The target is a bacterial endonuclease domain-containing protein.

Target sequence: MNKKYIQVARKLRKELTPAEKLVWQHLRRKQLLGLKFRRQAPIGKYIVDFACFEKRLVIEIDGGQHAEDIKEKDEERDEFLRQQGFKVFRFWNVDVYKNIRGVLESVVDYLSLPSP

Starting binder sequence: NEAPYALSPEEMELLGRLLTYMASTRNPRQKRALVRAFREFARENGLSVSPYDARAARRAVFGASPRARHSILDRLVNALLEAEEEEKAAQ

Backbone model:
């Protein structure tokens, strides 16, 4: 990737949105079930908002409201991540702000399921 | 030959992050620079899309030709870096 593009990509990794900051405050320092999460984690050709590699879990925080017309691109990204063995959660900024507990409970409920 | 203009998946992700940052950043100098670059691109490509609506902007850009996607990525990167240099010079 171009040197200027790498520079900007690194900058944007440091610029978390308020919703991303709120989620990170609950994931950092192994707070969620003792699991290590990474911010802005590279997985193959993508950089995801949060990843737990031990459990192969990705959490994406979407900034747009109900942008149904972008679903095709999200599906390509999600399919790639699933092919790499990851479970992908997507939450809207609004849901994070209004119901951070429910967001975290959704993730915990998934992690509590029996292994296949 | 469109292959020289095809963005890698990593470059496509960066483009998406830049469009989201353009719409959401509270840094006024950087926002103005990004918005200006996007409006020029939109005018050149006949697009009627708000730079303040990240998902609409992403849809318009991701649906564009490989040449157009390469062009707007480069222009947004340059606009952001230029705005950062101006901030440093002003401090």
């Amino acid at each position: 990737m171009n040197k200027k593009y790498i520079q900007v990509a690194r900058k944007l990794r440091k610029e978390l949105t308020p919703a991303e900051k709120l989620v990170w405050q609950h994931l950092r320092r192994k707070q969620l079930l003792g699991l290590k999460f990474r911010r802005q984690a590279p997985i193959g050709k993508y950089i995801v908002d949060f990843a737990c590699f031990e459990k192969r879990l990705v959490i994406e925080i979407d900034g747009g409201q109900h942008a149904e017309d972008i679903k095709e691109k999200d599906e390509e990204r999600d399919e790639f991540l699933r092919q790499q063995g990851f479970k992908v959660f997507r939450f809207w900024n609004v849901d994070v702000y209004k119901n951070i507990r429910g967001v975290l409970e959704s993730v915990v409920d998934y992690l509590s399921l029996p292994s296949p | 030959n469109e292959a020289p203009y095809a963005l890698s998946p990593e470059e496509m992700e960066l483009l998406g992050r830049l469009l989201t940052y353009m719409a959401s950043t509270r840094n006024p100098r950087q926002k103005r620079a990004l918005v200006r670059a996007f409006r020029e691109f939109a005018r050149e490509n006949g697009l009627s899309v708000s730079p303040y609506d990240a998902r609409a902007a992403r849809r318009a850009v991701f649906g564009a030709s490989p040449r157009a996607r390469h062009s707007i990525l480069d222009r947004l990167v340059n606009a952001l870096l230029e705005a950062e240099e101006e901030e440093k010079a002003a401090q």

Every structure here is a prediction, and every statement about binding is drawn from those predictions rather than from measurement.

## Trial 1

Q: What does E10A+F62N+E84M do to the starting binder?

A: It is predicted to be roughly neutral, so the start remains the working design. In the binder's third helix, Asn62 meets target Lys45 and Ile47 and hydrogen bonds to the Lys45 backbone, where Phe62 had no lasting contact. Binder Met84 stays against target Lys11 but cannot keep glutamate's salt bridge, and Ala10 gives up a faint touch on target Met1. Gains and losses may cancel.

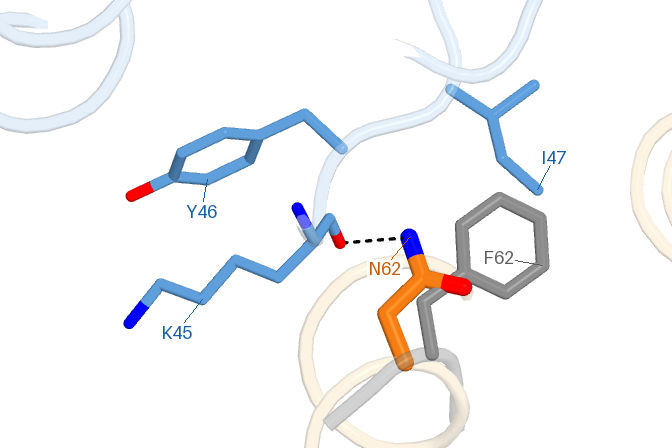
F62N beside target Lys45, Tyr46 and Ile47, with the old side chain gray, the new one orange and target residues blue. In every panel, a dashed line is a polar contact in that particular model; only those that persist from model to model count as bonds in the text.

## Trial 2

Q: How does the binder fare with L14F+H70K+L81V?

A: It ranks worse, and the mutations are dropped. Binder Leu14 and Leu81 lie against the target helix around Val8, while His70 only grazes target Tyr5. Enlarging one leucine and shortening the other may spoil that fit, but the variant has no reliable docked structure to show it.

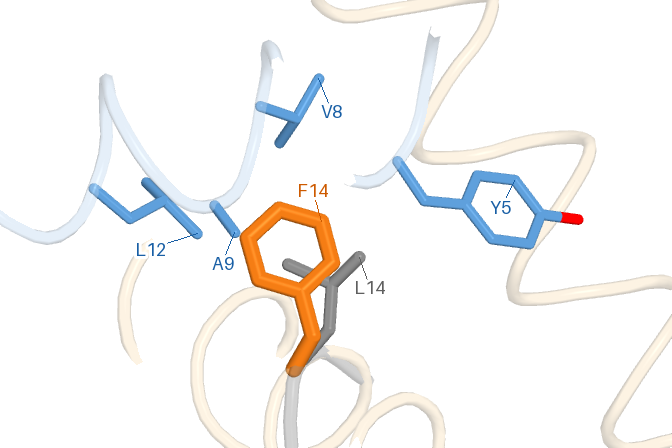
L14F superposed on the earlier pose, near target Tyr5, Val8, Ala9 and Leu12.

## Trial 3

Q: What follows from R55Q+R59Y+V77P?

A: The variant is a poorer predicted binder and is set aside. Its placement is uncertain, so only the old contacts offer clues. Binder Arg55 pairs with target Asp62 and Asp74, and Arg59 with target Asp69; both charges are removed. Binder Val77 rests on target Lys4, Tyr5 and Val8, and proline, lacking a backbone NH, could distort the fourth helix there.

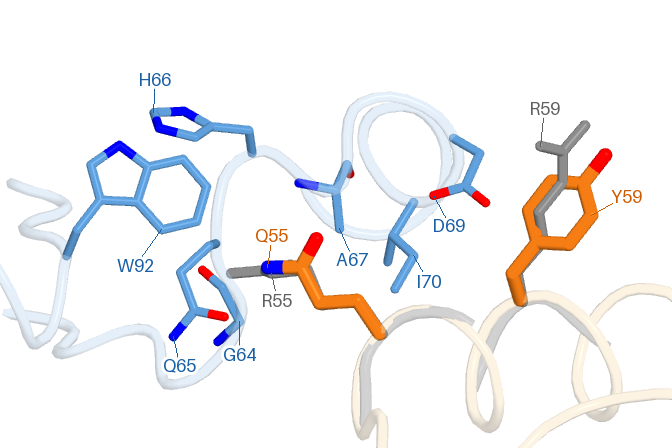
R55Q+R59Y superposed on the earlier pose, near target Gly64 to Ala67, Asp69, Ile70 and Trp92.

## Trial 4

Q: What is the effect of A6R+R17M+E84M?

A: The variant is predicted to bind better and becomes the working design. In the binder's first helix, Arg17 hydrogen bonded to the backbone of target Leu12; Met17 instead nestles among target Ala9, Leu12, Arg13 and Leu16. A flexible, nonpolar side chain plausibly suits this largely hydrophobic patch, though no mutation is tested alone.

Binder position 6, in a loop, stays clear of the target, and Met84 again touches target Lys11 without a salt bridge. New salt bridges join binder Glu13 to target Arg39 and binder Asp74 to target Lys4.

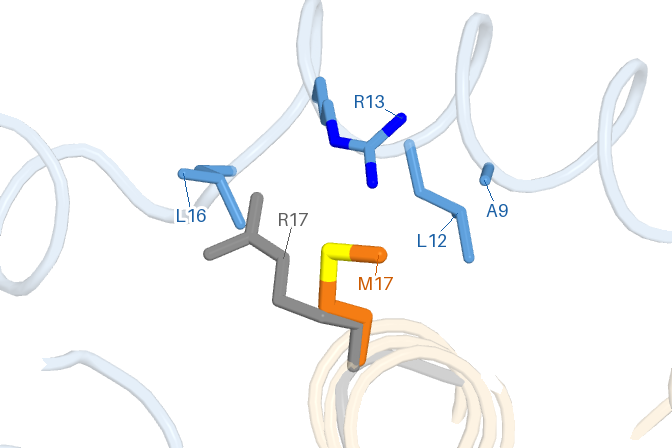
R17M among target Ala9, Leu12, Arg13 and Leu16, with the old binder superposed on the new pose.

## Trial 5

Q: How does S24T+D53N+A56I compare with the working design?

A: It ranks far worse and is discarded. All three binder positions are peripheral: Ser24 brushes target Thr17, and Asp53 and Ala56 brush target Ile70. These slight contacts do not explain so large a drop, and the variant cannot be docked with confidence.

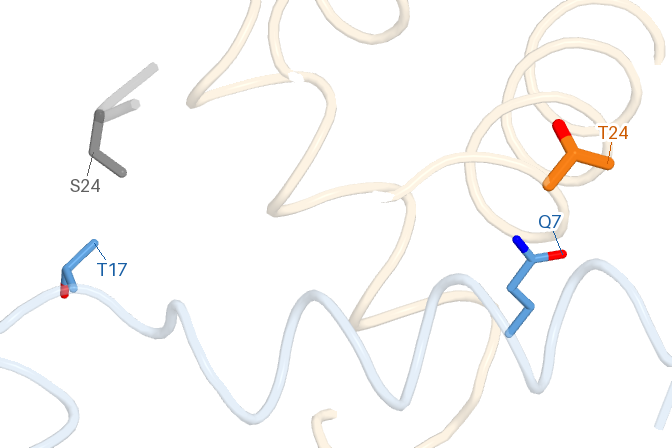
S24T superposed on the earlier pose, near target Gln7 and Thr17.

## Trial 6

Q: What happens with R58K+F62N+L81W?

A: This is a better predicted binder, and all three mutations carry forward. Binder Lys58 trades arginine's salt bridge with target Asp49 for a hydrogen bond to target Gln40 and contact with Ile47. Binder Asn62 keeps the Ile47 contact that Phe62 had by now acquired, adds target Lys45, and hydrogen bonds to the backbone of target Gly44 and Tyr46.

Binder Trp81 covers target Lys4 and Val8 as leucine did, and also hydrogen bonds to target Gln7. Elsewhere, binder Gln30 bonds to target Lys11, and binder Arg55 gains a salt bridge with target Glu60 while nearing the like-charged Arg77. The added polar pairing may explain the gain, but the credit cannot be divided.

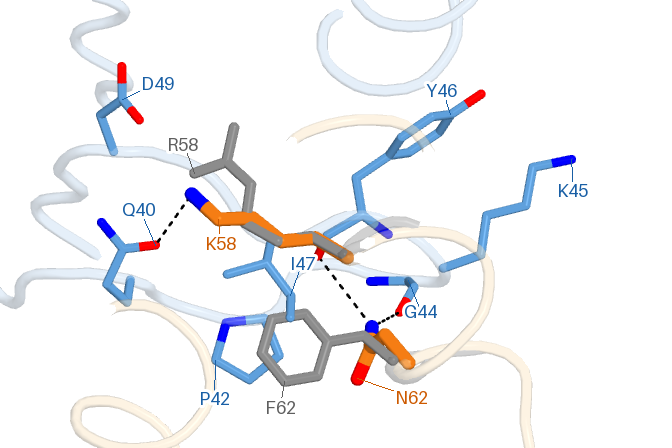
F62N+R58K beside target Gln40, Pro42, Gly44 to Ile47 and Asp49, with the old binder superposed on the new pose.

## Trial 7

Q: What does G63S do on its own?

A: It is predicted to be beneficial and joins the working design. Binder Gly63 has no persistent target contact, and Ser63 only skims target Lys45, which hardly explains the gain. Serine is less flexible than glycine and might steady the third helix next to Asn62.

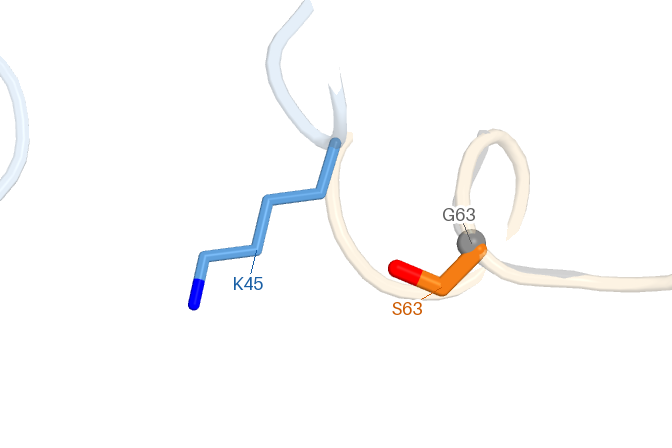
G63S beside target Lys45.

## Trial 8

Q: How does the single mutation M12L fare?

A: It is predicted to be strongly deleterious, so Met12 stays. From the binder's first helix, methionine reaches both target Pro42 and Ile47, whereas leucine keeps only Pro42. New polar contacts elsewhere, including a salt bridge from binder Lys58 to target Asp49, do not compensate. The site seems to need methionine's long, unbranched shape as well as its hydrophobicity.

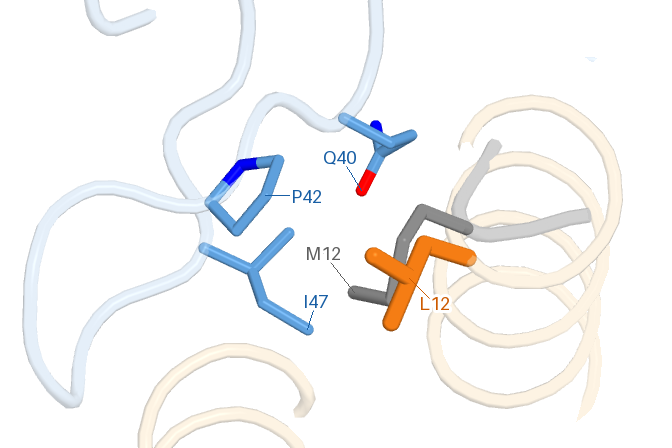
M12L near target Gln40, Pro42 and Ile47.

## Trial 9

Q: What comes of R59Y+N78E?

A: The pair ranks worse and is not kept. Binder Tyr59 preserves arginine's contacts with target Lys45 and Tyr46 while removing a positive charge near that lysine. Binder Glu78 turns a hydrogen bond with target Lys4 into a salt bridge. Both changes look favorable electrostatically, but binder Asn62 loses its bond to the target Tyr46 backbone, which may cost more.

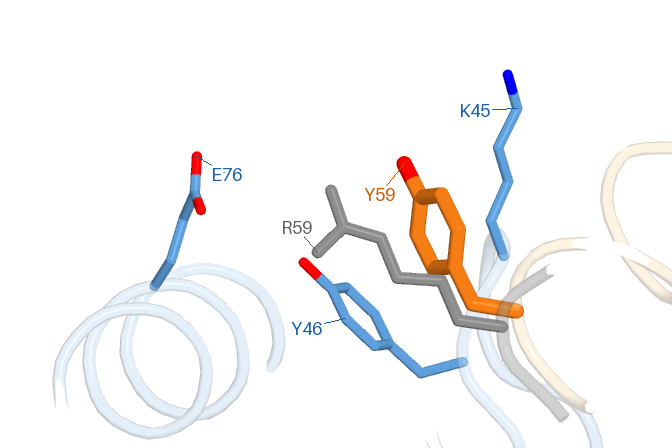
R59Y near target Lys45, Tyr46 and Glu76.

## Trial 10

Q: Where does P9H+L80G+E85K leave the binder?

A: It is predicted to bind worse, and the working design stands. Binder His9 adds a hydrogen bond to target Arg38, which proline already touched, and position 85 stays off the target. Binder Leu80 lay against target Lys11 and Leu12, but Gly80 only grazes Val8, and binder Tyr21 and Gln30 lose contacts with Lys11 too. Removing that hydrophobic side chain, and putting glycine in a helix, is a plausible cause.

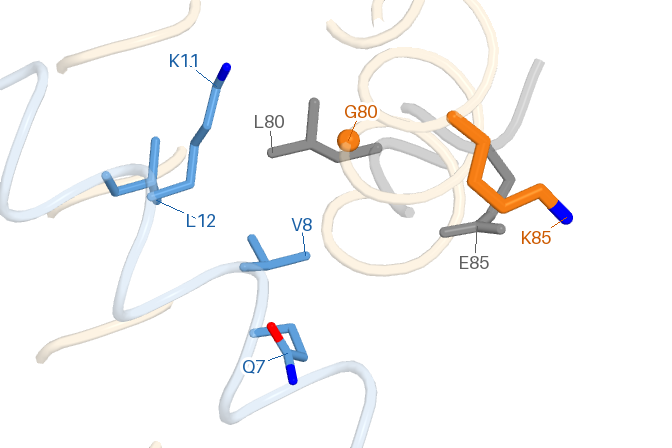
L80G+E85K near target Gln7, Val8, Lys11 and Leu12.

## Trial 11

Q: What is the result of E10Y+E13D+L73S?

A: The variant is a much poorer predicted binder and is dropped. No dependable pose emerges. Aspartate may be too short to keep binder Glu13's salt bridge with target Arg39, and serine offers little in place of binder Leu73's hydrophobic contact with target Tyr5. Binder Glu10 had only a marginal contact with target Met1.

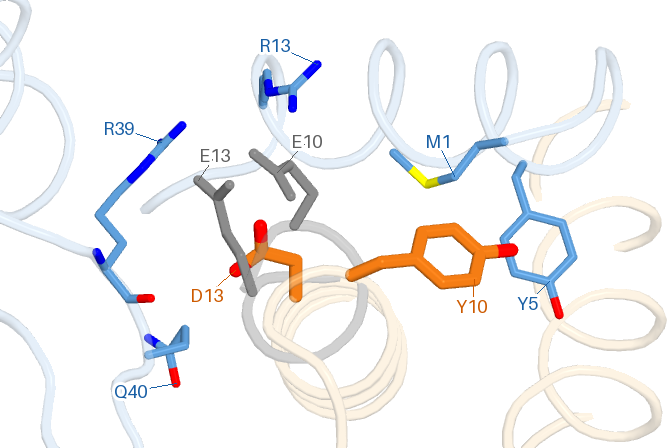
E13D+E10Y superposed on the earlier pose, near target Met1, Tyr5, Arg13, Arg39 and Gln40.

## Trial 12

Q: How does G16T+Q30W+D74M rank?

A: It ranks far worse and goes no further. The mutations replace binder Gln30 and Asp74, which hydrogen bond to target Lys11 and Tyr5, and add bulk at binder Gly16, close to target Gln40. Lost bonds or crowding could be responsible, but the modelled complex is too uncertain to tell.

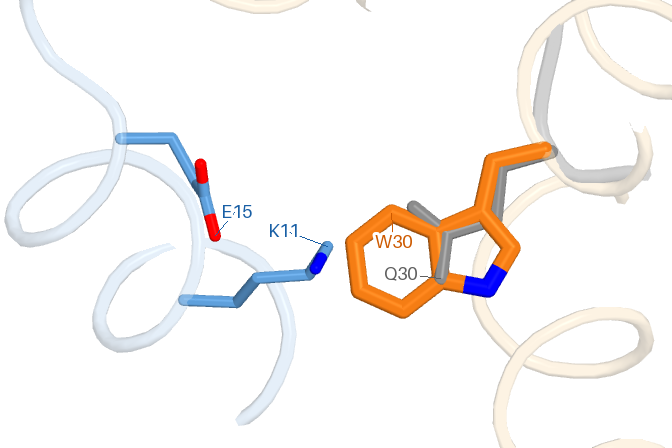
Q30W superposed on the earlier pose, near target Lys11 and Glu15.

## Trial 13

Q: What does E13R+R55A+L73I bring?

A: Predicted binding is far worse, so the working design is unchanged. Binder Ala55 loses arginine's salt bridges with target Glu60, Asp62 and Asp74. Reversing the charge at binder position 13 ends its salt bridge with target Arg39, leaving it against Gln40, while binder Ile73 still touches target Tyr5. The binder shifts on the target, probably because both charged anchors are gone.

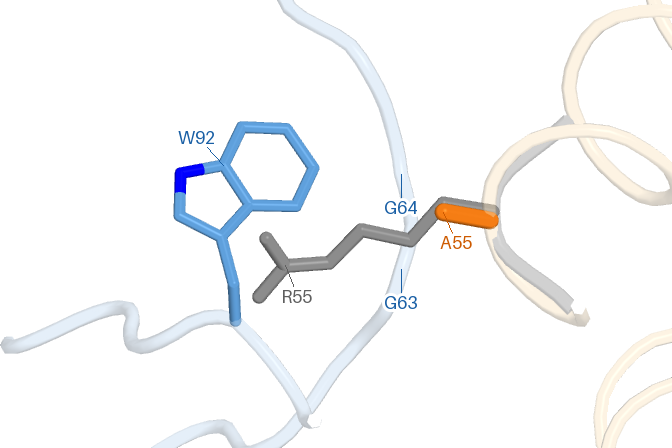
R55A near target Gly63, Gly64 and Trp92, with the old binder superposed on the new pose.

## Trial 14

Q: What happens with N62Y alone?

A: It is predicted to be highly deleterious, and Asn62 is retained. Binder Tyr62 spreads over target Pro42, Gly44, Lys45 and Ile47 but loses the hydrogen bonds to the Gly44 and Tyr46 backbone. Binder Met12 also parts from target Pro42, and binder Pro9 from target Arg38. This stretch of target appears to prefer a compact amide that can pair with its backbone over a large ring.

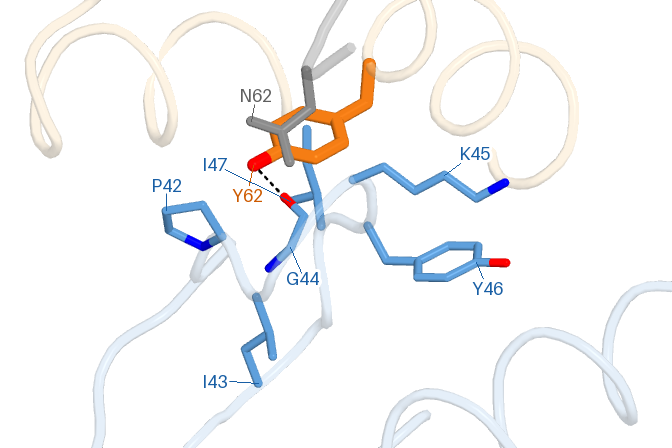
N62Y beside target residues Pro42 to Ile47.

## Trial 15

Q: How does L18I+Y21R+D74E compare?

A: It ranks about level with the working design and is not adopted. Binder Ile18 keeps leucine's contact with target Leu12. Binder Arg21 stays against target Leu12 and gains a salt bridge with Glu15, but gives up tyrosine's hold on Lys11. Binder Glu74 loses aspartate's hydrogen bond to target Tyr5. The new charge pair may offset these losses.

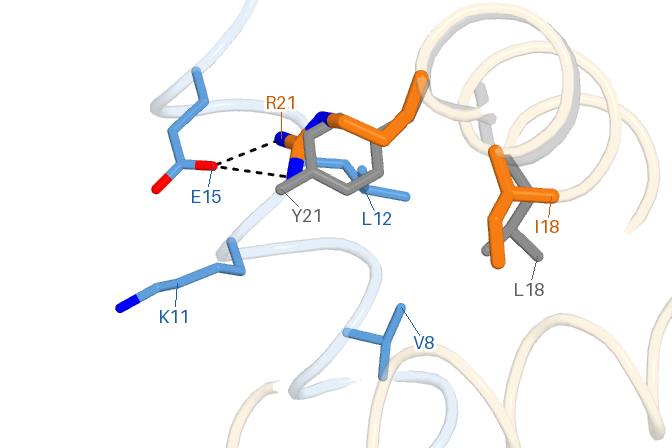
Y21R+L18I near target Val8, Lys11, Leu12 and Glu15.

## Trial 16

Q: What is predicted for L14W+K58H+W81S?

A: The variant is predicted to bind much worse and is set aside. It has no trustworthy pose. Tryptophan may crowd the spot where binder Leu14 meets target Tyr5 and Ala9, as phenylalanine may have in trial 2. The shorter His58 and Ser81 also put the binder's hydrogen bonds to target Gln40 and Gln7 at risk.

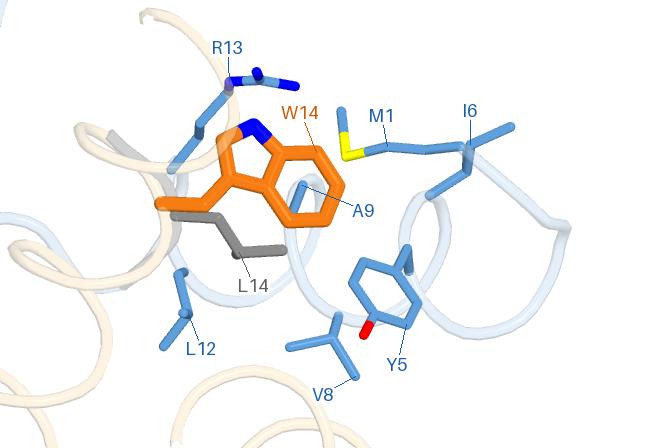
L14W superposed on the earlier pose, near target Met1, Tyr5, Ile6, Val8, Ala9, Leu12 and Arg13.

## Trial 17

Q: What does R55D+K58R+W81F do?

A: It ranks far worse and is discarded. The binder shifts, with Asp55 now only brushing target Val94 and Lys98, and Arg58 leaving target Gln40 and Ile47. Binder Phe81 keeps target Lys4 but loses Gln7 and Val8, and binder Met12 leaves target Pro42 and Ile47. Repulsion between binder Asp55 and the target's acidic cluster is a likely contributor, since earlier designs tolerated Arg58.

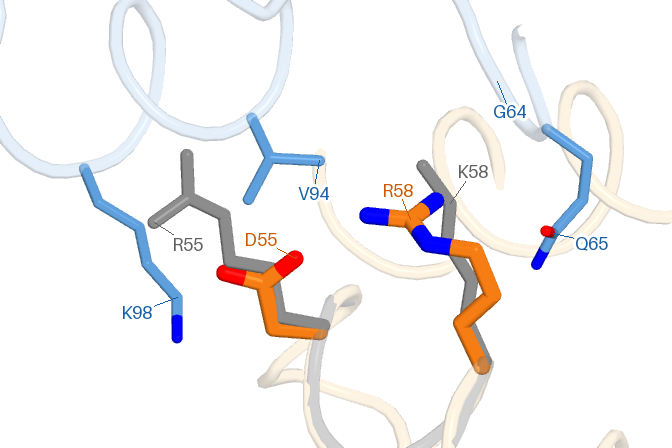
R55D+K58R near target Gly64, Gln65, Val94 and Lys98, with the old binder superposed on the new pose.

## Trial 18

Q: What is the outcome of L14V+L18V?

A: The pair is predicted to be beneficial and enters the working design. Binder Val14 keeps target Ala9 but releases Tyr5, and Val18 still touches target Leu12. Binder Leu80 gains target Val8, while binder Val77 loses target Lys4. Smaller side chains may let the helices settle together more comfortably, although the contacts change little and neither mutation is isolated.

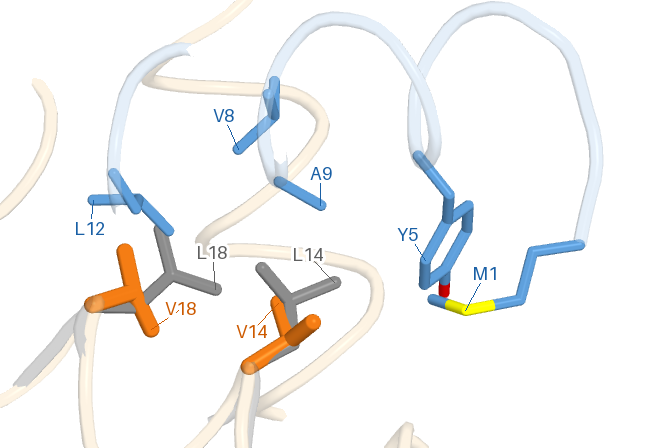
L14V+L18V near target Met1, Tyr5, Val8, Ala9 and Leu12.

## What the target wants

The best design is the one from trial 18. It carries A6R+L14V+R17M+L18V+R58K+F62N+G63S+L81W+E84M, ranks far better than the start and has a confidently predicted interface.

Final binder sequence: NEAPYRLSPEEMEVLGMVLTYMASTRNPRQKRALVRAFREFARENGLSVSPYDARAAKRAVNSASPRARHSILDRLVNALWEAMEEEKAAQ

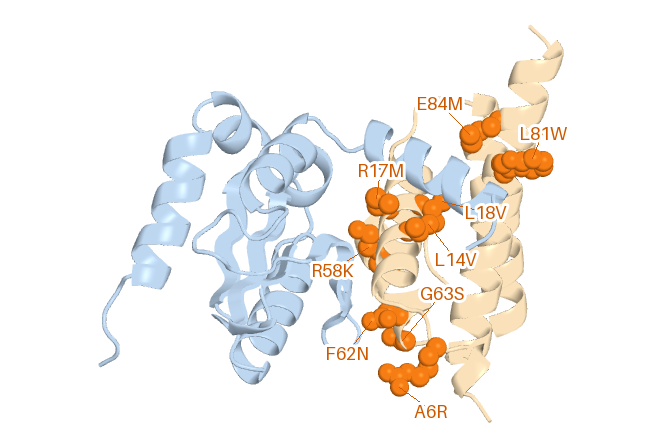
The whole final complex, with the target pale blue, the binder pale orange and side chains that differ from the start as orange spheres.

Along the target helix from Lys4 to Glu15, the predictions favor hydrophobic cover of the right size. The binder supplies it with small Val14 and Val18, flexible Met17, and Leu73, Val77 and Leu80, while Tyr21 lies along target Lys11 and Trp81 adds a hydrogen bond to target Gln7.

Around target Gln40 to Ile47, they favor a long methionine at binder position 12 and a backbone-bonding asparagine at 62, followed by serine at 63. These preferences are the clearest, because single mutations test them. Binder Lys58 completes that patch. The predictions also favor complementary charges, with binder Glu13 facing target Arg13 and Arg39, and binder Arg55 facing target Asp49, Glu60 and Asp62.

In the binder, they argue against leucine at 12 and tyrosine at 62. Less certainly, because the mutations come in groups, they disfavor aromatic bulk at 14, proline at 77, glycine at 80, smaller side chains at 81, and removing or reversing the charge at 13 or 55.